Sequence changes in a minibinder modelled against a Chitiniphilus SRPBCC domain-containing protein

The starting design was a 77-residue minibinder that laid a loop, flanked by two helices, across an SRPBCC domain-containing protein from Chitiniphilus. All structures and binding effects described here were predicted by computation, not measured.

Target sequence (possibly one domain of the protein): MNTDSDFVITRLLDAPRALVWQVHSDPAHLARWWGPKGCAIDVAKLDFTPGGLFHYAMRWQEQPPIWGRFVYREIEAPRHMVYVNSFADAQGGIVRNPWSATWPLEMLTTLTLEEEGAQTRLTIRSSPLTADEEEIRTFVAGHKSMEQGFSGTIEQLSDYLASLPRGA

Starting binder: MSDEDLSDEEVREKALKLLEILIAIAQNDHGQFDISLDEITEEQLRGLGRVFRMSPRMFRVFRRLAEEYLEERRRAQ

Backbone model:
Amino acid sequence: MNTDSDFVITRLLDAPRALVWQVHSDPAHLARWWGPKGCAIDVAKLDFTPGGLFHYAMRWQEQPPIWGRFVYREIEAPRHMVYVNSFADAQGGIVRNPWSATWPLEMLTTLTLEEEGAQTRLTIRSSPLTADEEEIRTFVAGHKSMEQGFSGTIEQLSDYLASLPRGA
Amino acid sequence: MSDEDLSDEEVREKALKLLEILIAIAQNDHGQFDISLDEITEEQLRGLGRVFRMSPRMFRVFRRLAEEYLEERRRAQ
Repeated sequence: MNTDSDFVITRLLDAPRALVWQVHSDPAHLARWWGPKGCAIDVAKLDFTPGGLFHYAMRWQEQPPIWGRFVYREIEAPRHMVYVNSFADAQGGIVRNPWSATWPLEMLTTLTLEEEGAQTRLTIRSSPLTADEEEIRTFVAGHKSMEQGFSGTIEQLSDYLASLPRGA
Repeated sequence: MSDEDLSDEEVREKALKLLEILIAIAQNDHGQFDISLDEITEEQLRGLGRVFRMSPRMFRVFRRLAEEYLEERRRAQ
């Protein structure tokens, strides 16, 4: 594991840990918050088990979709998951970033949820998986872009959590 | 309807929607796309053109709108 290239972001979410976990593990929830604004998320598959596949399309009206995938390595409900993520084709195969030849093909990502009172601290750590020196440099140069993109996703997650009923 | 049948205004309206997608991706992409509004490359713009199957006419308008937006954004920072 190359820890010098790791990207890390942590944010406090105003929701109980069980709810944060639920919205990551249920395709109906993921469809509501996972994608960029204006994007419909089509969950083609969510097998939320170690070795399982999460395969999804990001769809904008009138446009061809962009596909992504996770393969889970570890799932320790409700606090911890590890997955390998990449772009994908419509059949669930791995494809390279379509506009950056040196972006790593696959990333290893860990998501951790820790309780802080009634709130949840979410931490995401991501690193290139089996990347050459140029791909590592591209990934490290992309840390600011990743922070911006993850921050927007976490804000959307936070807004979605606020929209859900409490006390189930 | 083919691109050739669209007015310049209709092409611009579609290109503005494509710019909205670029902005949304840059701001909320699960850290995956490696696109930043602070520094976007010609390779990235052309890649979006290919992924969304933009005609050359549509891509020219999209690129111009994107460059104008990004420059205006930099001056406002």

In the binder's loop, Asn28 lay by target Pro36 and Thr153, Gln32 by Phe87, and Phe33 among Met58, Ile66, Phe87 and Trp99. The first helix rested on target Trp60, and the second covered Pro98, Trp99 and Ile66. Each mutant was built from and compared with the current lead, initially this design. Changed residues always belong to the binder, and their contact partners to the target.

1. Asn28His/Asp34Asn. Loop residue Asn28 had touched Pro36 and Gly152 and hydrogen-bonded to Thr153 and Gln156, while Asp34 lay against Trp103. The predicted verdict was an improved binder, which became the current lead. His28 kept a bond to Thr153, added one to the Trp34 backbone and covered Gly35 and Pro36; Asn34 stayed on Trp103. A ring may suit this glycine-proline surface, although removing the charge at position 34 could also have helped.

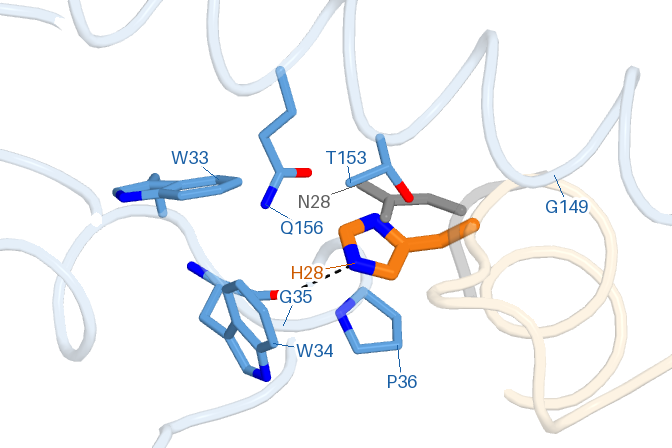
Asn28His, with the old side chain in gray, the new one in orange and target residues, including Trp34, Gly35, Pro36 and Thr153, in blue. These views use one predicted model apiece and draw its polar contacts as dashes; the discussion ignores those that don't recur across predictions.

2. Lys14Asn/Gln32Trp. Lys14, in the first helix, had formed a salt bridge with Glu62, and Gln32 had hydrogen-bonded to Asn85 beside Ser86 and Phe87. The pair greatly weakened predicted binding and was dropped. Asn14 found no stable partner, and Trp32 lay elsewhere, against Trp34, Pro36, Met58 and Thr153, while binder His28 lost its hydrogen bonds. The indole was probably too large for the glutamine's site, and the missing salt bridge may have added to the cost.

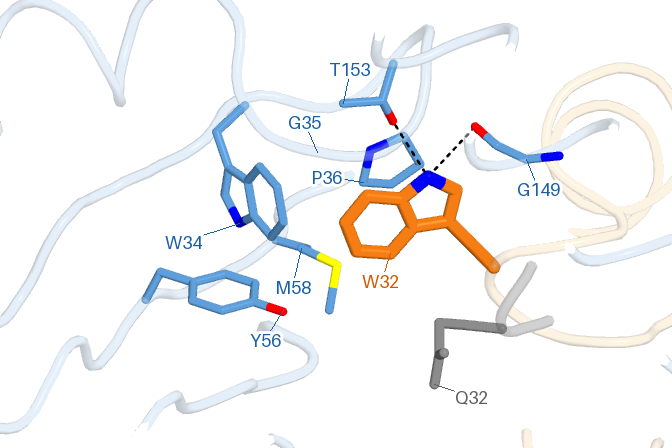
Gln32Trp near target Trp34, Pro36, Met58 and Thr153, with the old binder superposed on the new pose.

3. His28Phe/His30Pro. Both loop histidines had hydrogen-bonded to the Trp34 backbone, with His28 also bonded to Thr153 and His30 touching Trp33. For predicted binding, the combination was beneficial, and it became the current lead. Phe28 spread across Trp34, Gly35, Pro36, Thr153 and Gln156, Pro30 rested on Trp34, and binder Gly31 gained a backbone bond to Asn85. Nonpolar coverage apparently outweighed the lost hydrogen bonds, and proline may have stiffened the loop.

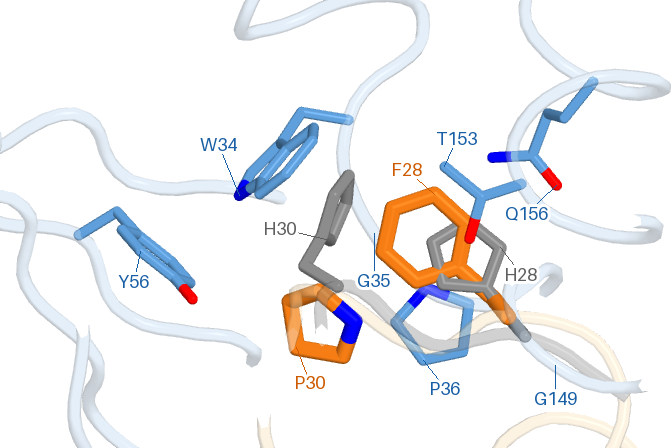
His28Phe/His30Pro beside target Trp34, Gly35, Pro36, Thr153 and Gln156.

4. Ile25Leu/Asp29Gly. Ile25, in the first helix, had touched Trp60 and Trp99; Asp29 had lain against Gly149 and Phe150, with backbone bonds to Gly149 and Thr153. When introduced, these changes had essentially no effect on predicted binding and were not kept. Leu25 reached both tryptophans, as might be expected of an equally large hydrophobe. Gly29 retained only the Thr153 bond, suggesting that the aspartate was dispensable.

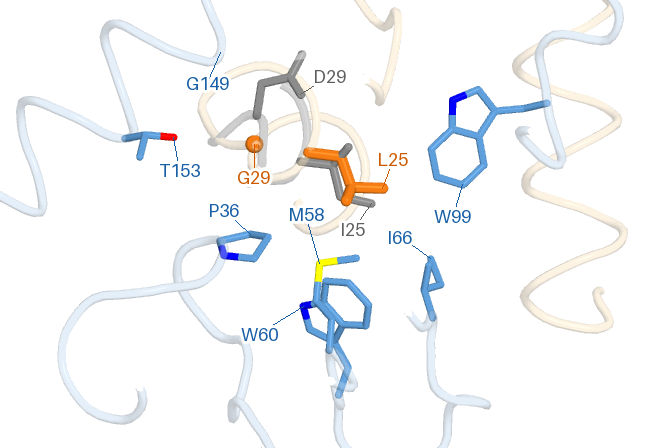
Ile25Leu/Asp29Gly with target Trp60, Trp99, Gly149 and Thr153.

5. Gln32Leu/Gln44Phe. Gln32 had hydrogen-bonded to Asn85 and the Ser86 backbone and touched Phe87 and Met107; Gln44, in the second helix, lay on Trp99. The modelled verdict was an impaired binder, and the lead stood. Leu32 remained by Ser86 and Phe87 but lost both side-chain bonds, while Phe44 gained no new partner. Leaving polar target groups unpaired was a plausible cause, though the phenylalanine may have shared the blame.

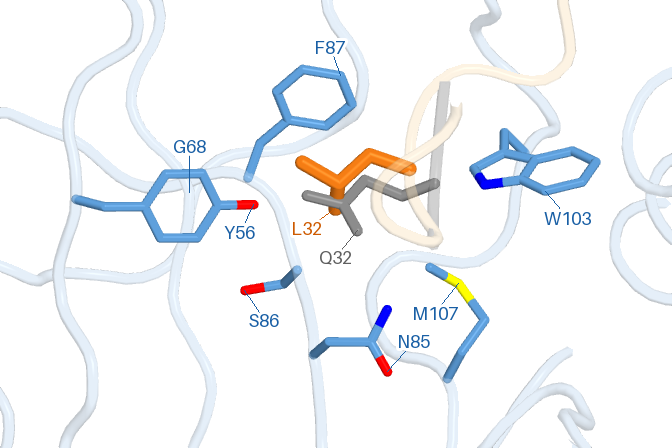
Gln32Leu among target Asn85, Ser86, Phe87 and Met107.

6. Ile35Trp/Phe52Leu. Loop residue Ile35 had touched Trp99, and Phe52, in the second helix, had contacted Trp60, Gln63 and Ile66. The pair left predicted binding about the same and was set aside. Trp35 still met only Trp99, and Leu52 held Gln63 and Ile66 but no longer reached Trp60. Both sites seemed to accept another hydrophobe, unless opposing effects cancelled.

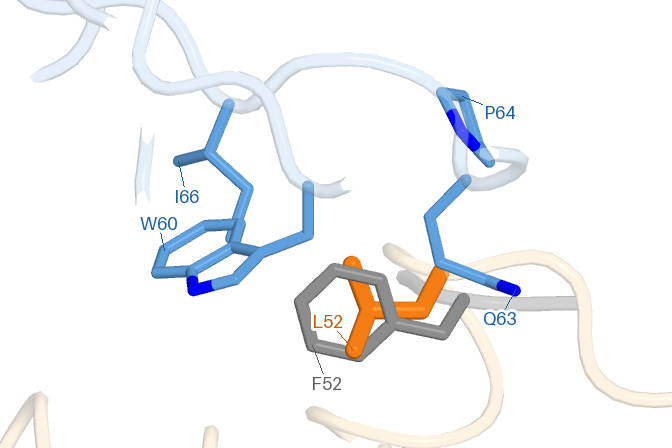
Phe52Leu beside target Trp60, Gln63 and Ile66.

7. Ser36Thr/Phe52Ile. Ser36, in the loop, had touched Ser145 and hydrogen-bonded to Gln148; Phe52 had met Trp60, Gln63 and Ile66. These changes were predicted to be strongly detrimental and were discarded. Thr36 lost the Gln148 bond, and Ile52 kept only Gln63. Since leucine had been tolerated without Trp60, the loss of Ile66 or of the serine's bond was the likelier cause.

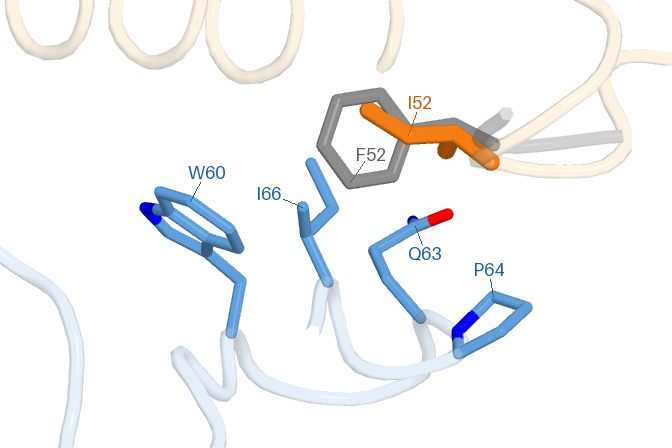
Phe52Ile with target Trp60, Gln63, Pro64 and Ile66.

8. Gln32Glu/Ile35Phe. Gln32 had bonded to Asn85 and Ser86, and Ile35 had rested on Trp99. Introducing both made no appreciable difference to computed binding, so the lead was retained. Glu32 preserved the Asn85 bond and stayed beside Ser86 and Phe87, and Phe35 remained on Trp99. Unlike leucine or tryptophan, glutamate matches glutamine's shape and accepts hydrogen bonds, which probably explained its tolerance.

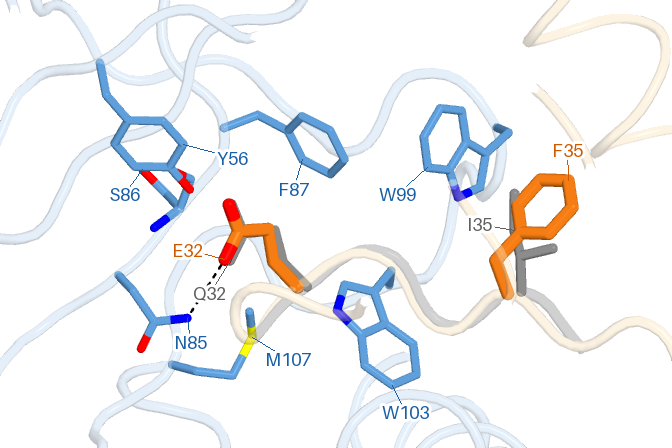
Gln32Glu/Ile35Phe with target Asn85, Ser86, Phe87 and Trp99.

9. Phe33Ser/Asn34Asp. Phe33 had sat among Met58, Phe87 and Trp99, and Asn34 against Trp103. The prediction was an impaired binder, which was not pursued. Ser33 only grazed Ser145 and Met146, and binder Gln32 lost its Asn85 bond. Asp34 gained hydrogen bonds to Asn97, Trp99 and Ser100, but these apparently could not make up for withdrawing an aromatic ring from a hydrophobic cluster.

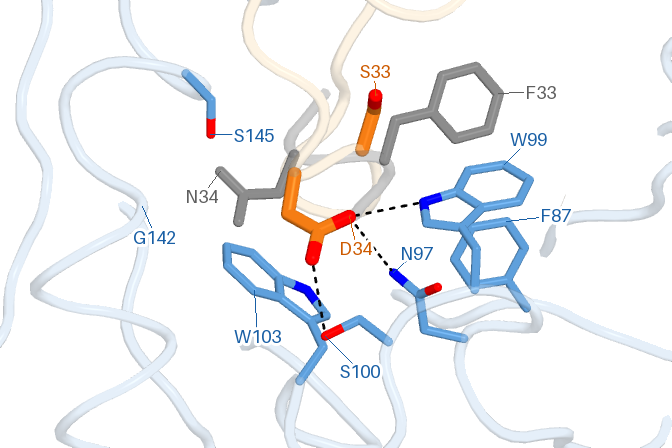
Phe33Ser/Asn34Asp near target Phe87, Asn97, Trp99, Ser100 and Ser145.

10. Ala24Tyr/Val51Ile. Ala24, in the first helix, had scarcely reached Pro36 and Lys37; Val51, in the second, had touched Ile66 and Pro98. The pair had no clear effect on predicted binding and was not adopted. Tyr24 lay against Lys37, and Ile51 kept the valine's partners. The added bulk presumably fell at the rim, where it buried little.

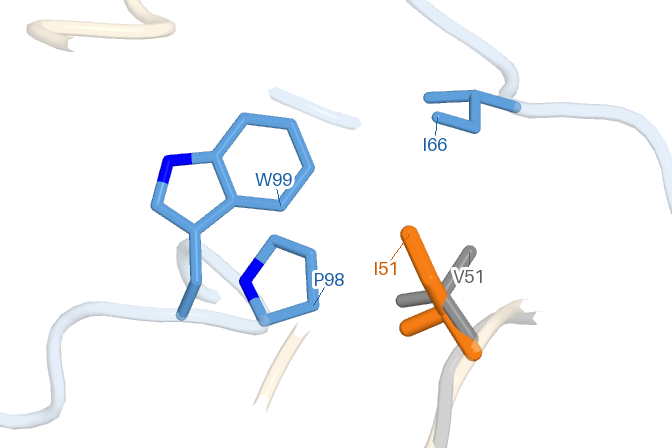
Val51Ile beside target Ile66, Pro98 and Trp99.

11. Gln44Tyr/Gly47Ala. In the second helix, Gln44 had lain on Trp99, and Gly47 had brushed Pro98 and Trp99. For modelled binding, the combination was highly detrimental, and it was rejected. Tyr44 touched Trp99 and Ser100, and Ala47 met Trp99. The contacts did not explain the decline, although larger side chains may have crowded the helix against this tryptophan.

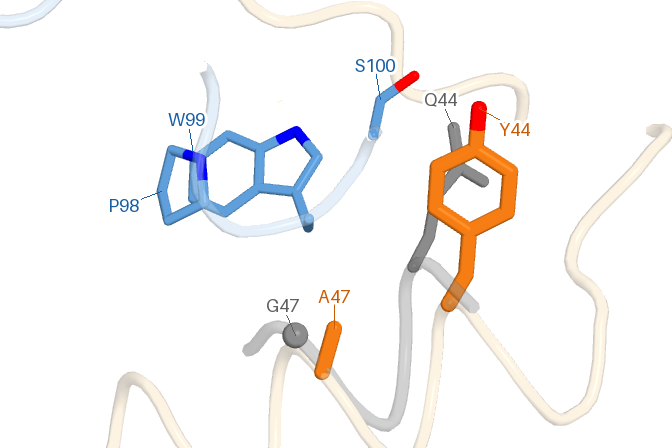
Gln44Tyr/Gly47Ala against target Pro98, Trp99 and Ser100.

12. Ile25Val/Phe28Asn. Ile25 had contacted Trp60 and Trp99, and Phe28 had covered Trp34 through Pro36, Thr153 and Gln156. Once introduced, these changes severely impaired predicted binding, leaving the lead in place. Val25 exchanged Trp99 for Pro36. Asn28 hydrogen-bonded to Gly152 and Gln156 but left Trp34 and Gly35, so polar bonds seemed a poor substitute for the ring; the shorter valine may also have contributed.

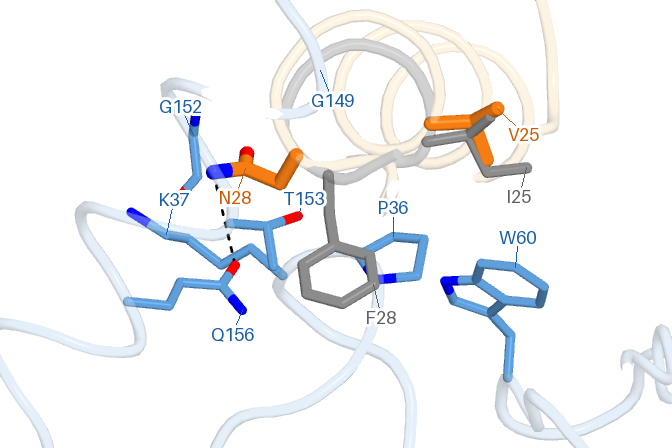
Ile25Val/Phe28Asn with target Pro36, Trp60, Gly152 and Gln156.

13. Phe28His/Arg50Lys. Phe28 had spanned the Trp34 patch, and Arg50, in the second helix, had hydrogen-bonded to the Pro98 backbone. The computed verdict was an impaired binder, and neither change was kept. His28 shifted from Trp34 and Gly35 toward Lys37 and Gly152, bonding to Gln156, while Lys50 made no lasting contact. Either the more polar ring or the lost arginine bond could have been responsible.

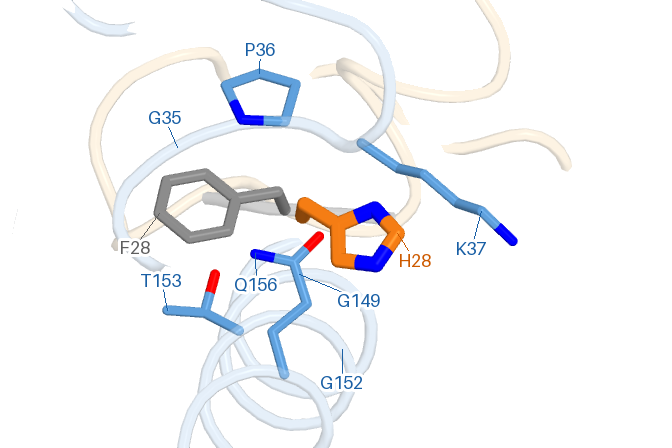
Phe28His near target Pro36, Lys37, Gly152 and Gln156.

14. Phe28Asn/Asn34Pro. Phe28 had lain over Trp34, Gly35 and Pro36, and Asn34 against Trp103. The pair sharply weakened predicted binding and was abandoned. Asn28 again lost Trp34 and Gly35, while Pro34 still touched Trp103. Proline may have strained the loop, but a large decline in both Phe28Asn mutants pointed to the missing ring.

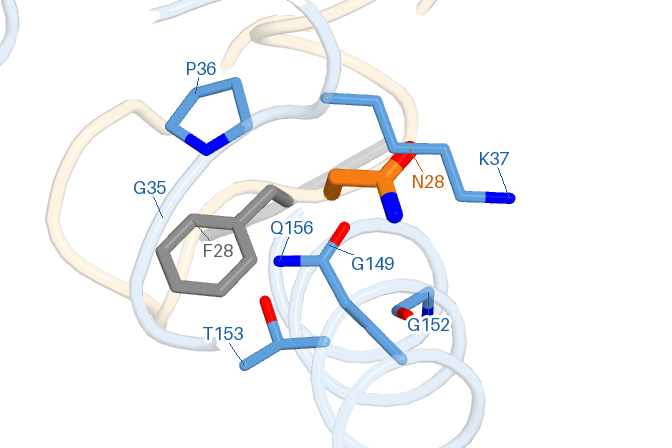
Phe28Asn beside target Gly35, Pro36, Gly152 and Thr153.

15. Asp29Asn/Gly31Tyr. Asp29 had lain along Gly149 and Phe150, and Gly31 had made a backbone bond to Asn85. These changes were detrimental to predicted binding and were not carried forward. Asn29 kept the aspartate's contacts and added a bond to the Met146 backbone. Tyr31 reached Phe70, Tyr83, Asn85, Ile124 and Phe150, but the Asn85 bond disappeared and binder Pro30 left Trp34. Accommodating so large a side chain probably displaced the loop.

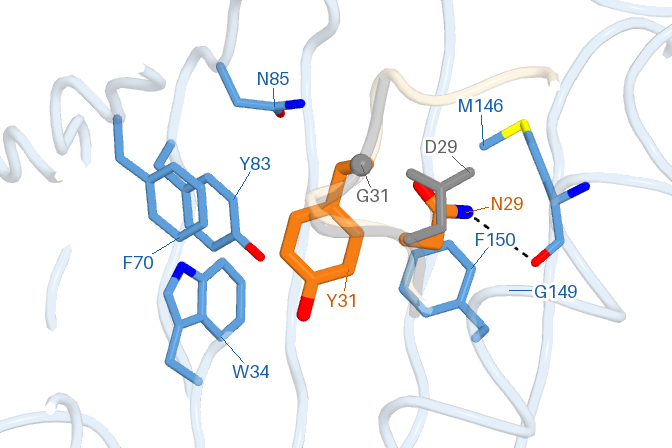
Asp29Asn/Gly31Tyr among target Phe70, Tyr83, Asn85, Met146 and Phe150.

The best design overall was mutant 3, which differed from the start by Asn28Phe/His30Pro/Asp34Asn. It had a confidently modelled interface and was predicted to bind far better than the starting design.

Final binder: MSDEDLSDEEVREKALKLLEILIAIAQFDPGQFNISLDEITEEQLRGLGRVFRMSPRMFRVFRRLAEEYLEERRRAQ

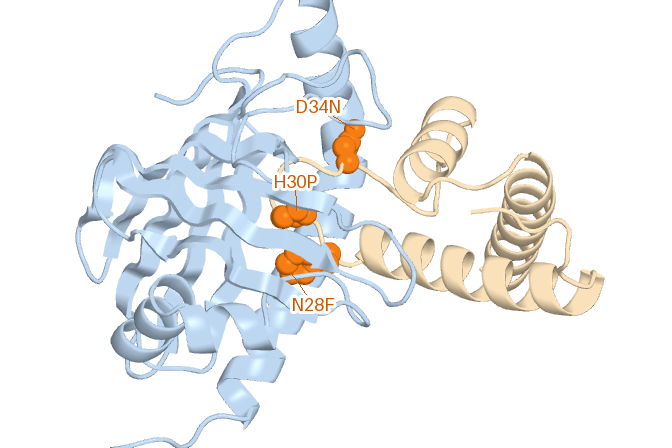
The final complex, with the target in pale blue, the binder in pale orange and side chains differing from the start as orange spheres.

Because every change was tested in a pair, preferences at single positions remained inferences. The predictions favored an interface carried by the binder's loop: a nonpolar aromatic ring at 28 over target Trp34 through Pro36, proline at 30, glycine at 31, glutamine or glutamate at 32 to pair with target Asn85, and phenylalanine at 33 among target Met58, Phe87 and Trp99. Around this core, they favored isoleucine or leucine at 25, phenylalanine or leucine at 52, and retention of Lys14, Asn34, Ser36 and Arg50. Positions 24, 29, 35 and 51 appeared permissive. They disfavored small polar residues at 28 or 33, hydrophobes at 32, bulk at 31, 44 or 47, and the beta-branched pair Thr36/Ile52, and they did not reward extra contacts that came at the expense of the loop's fit.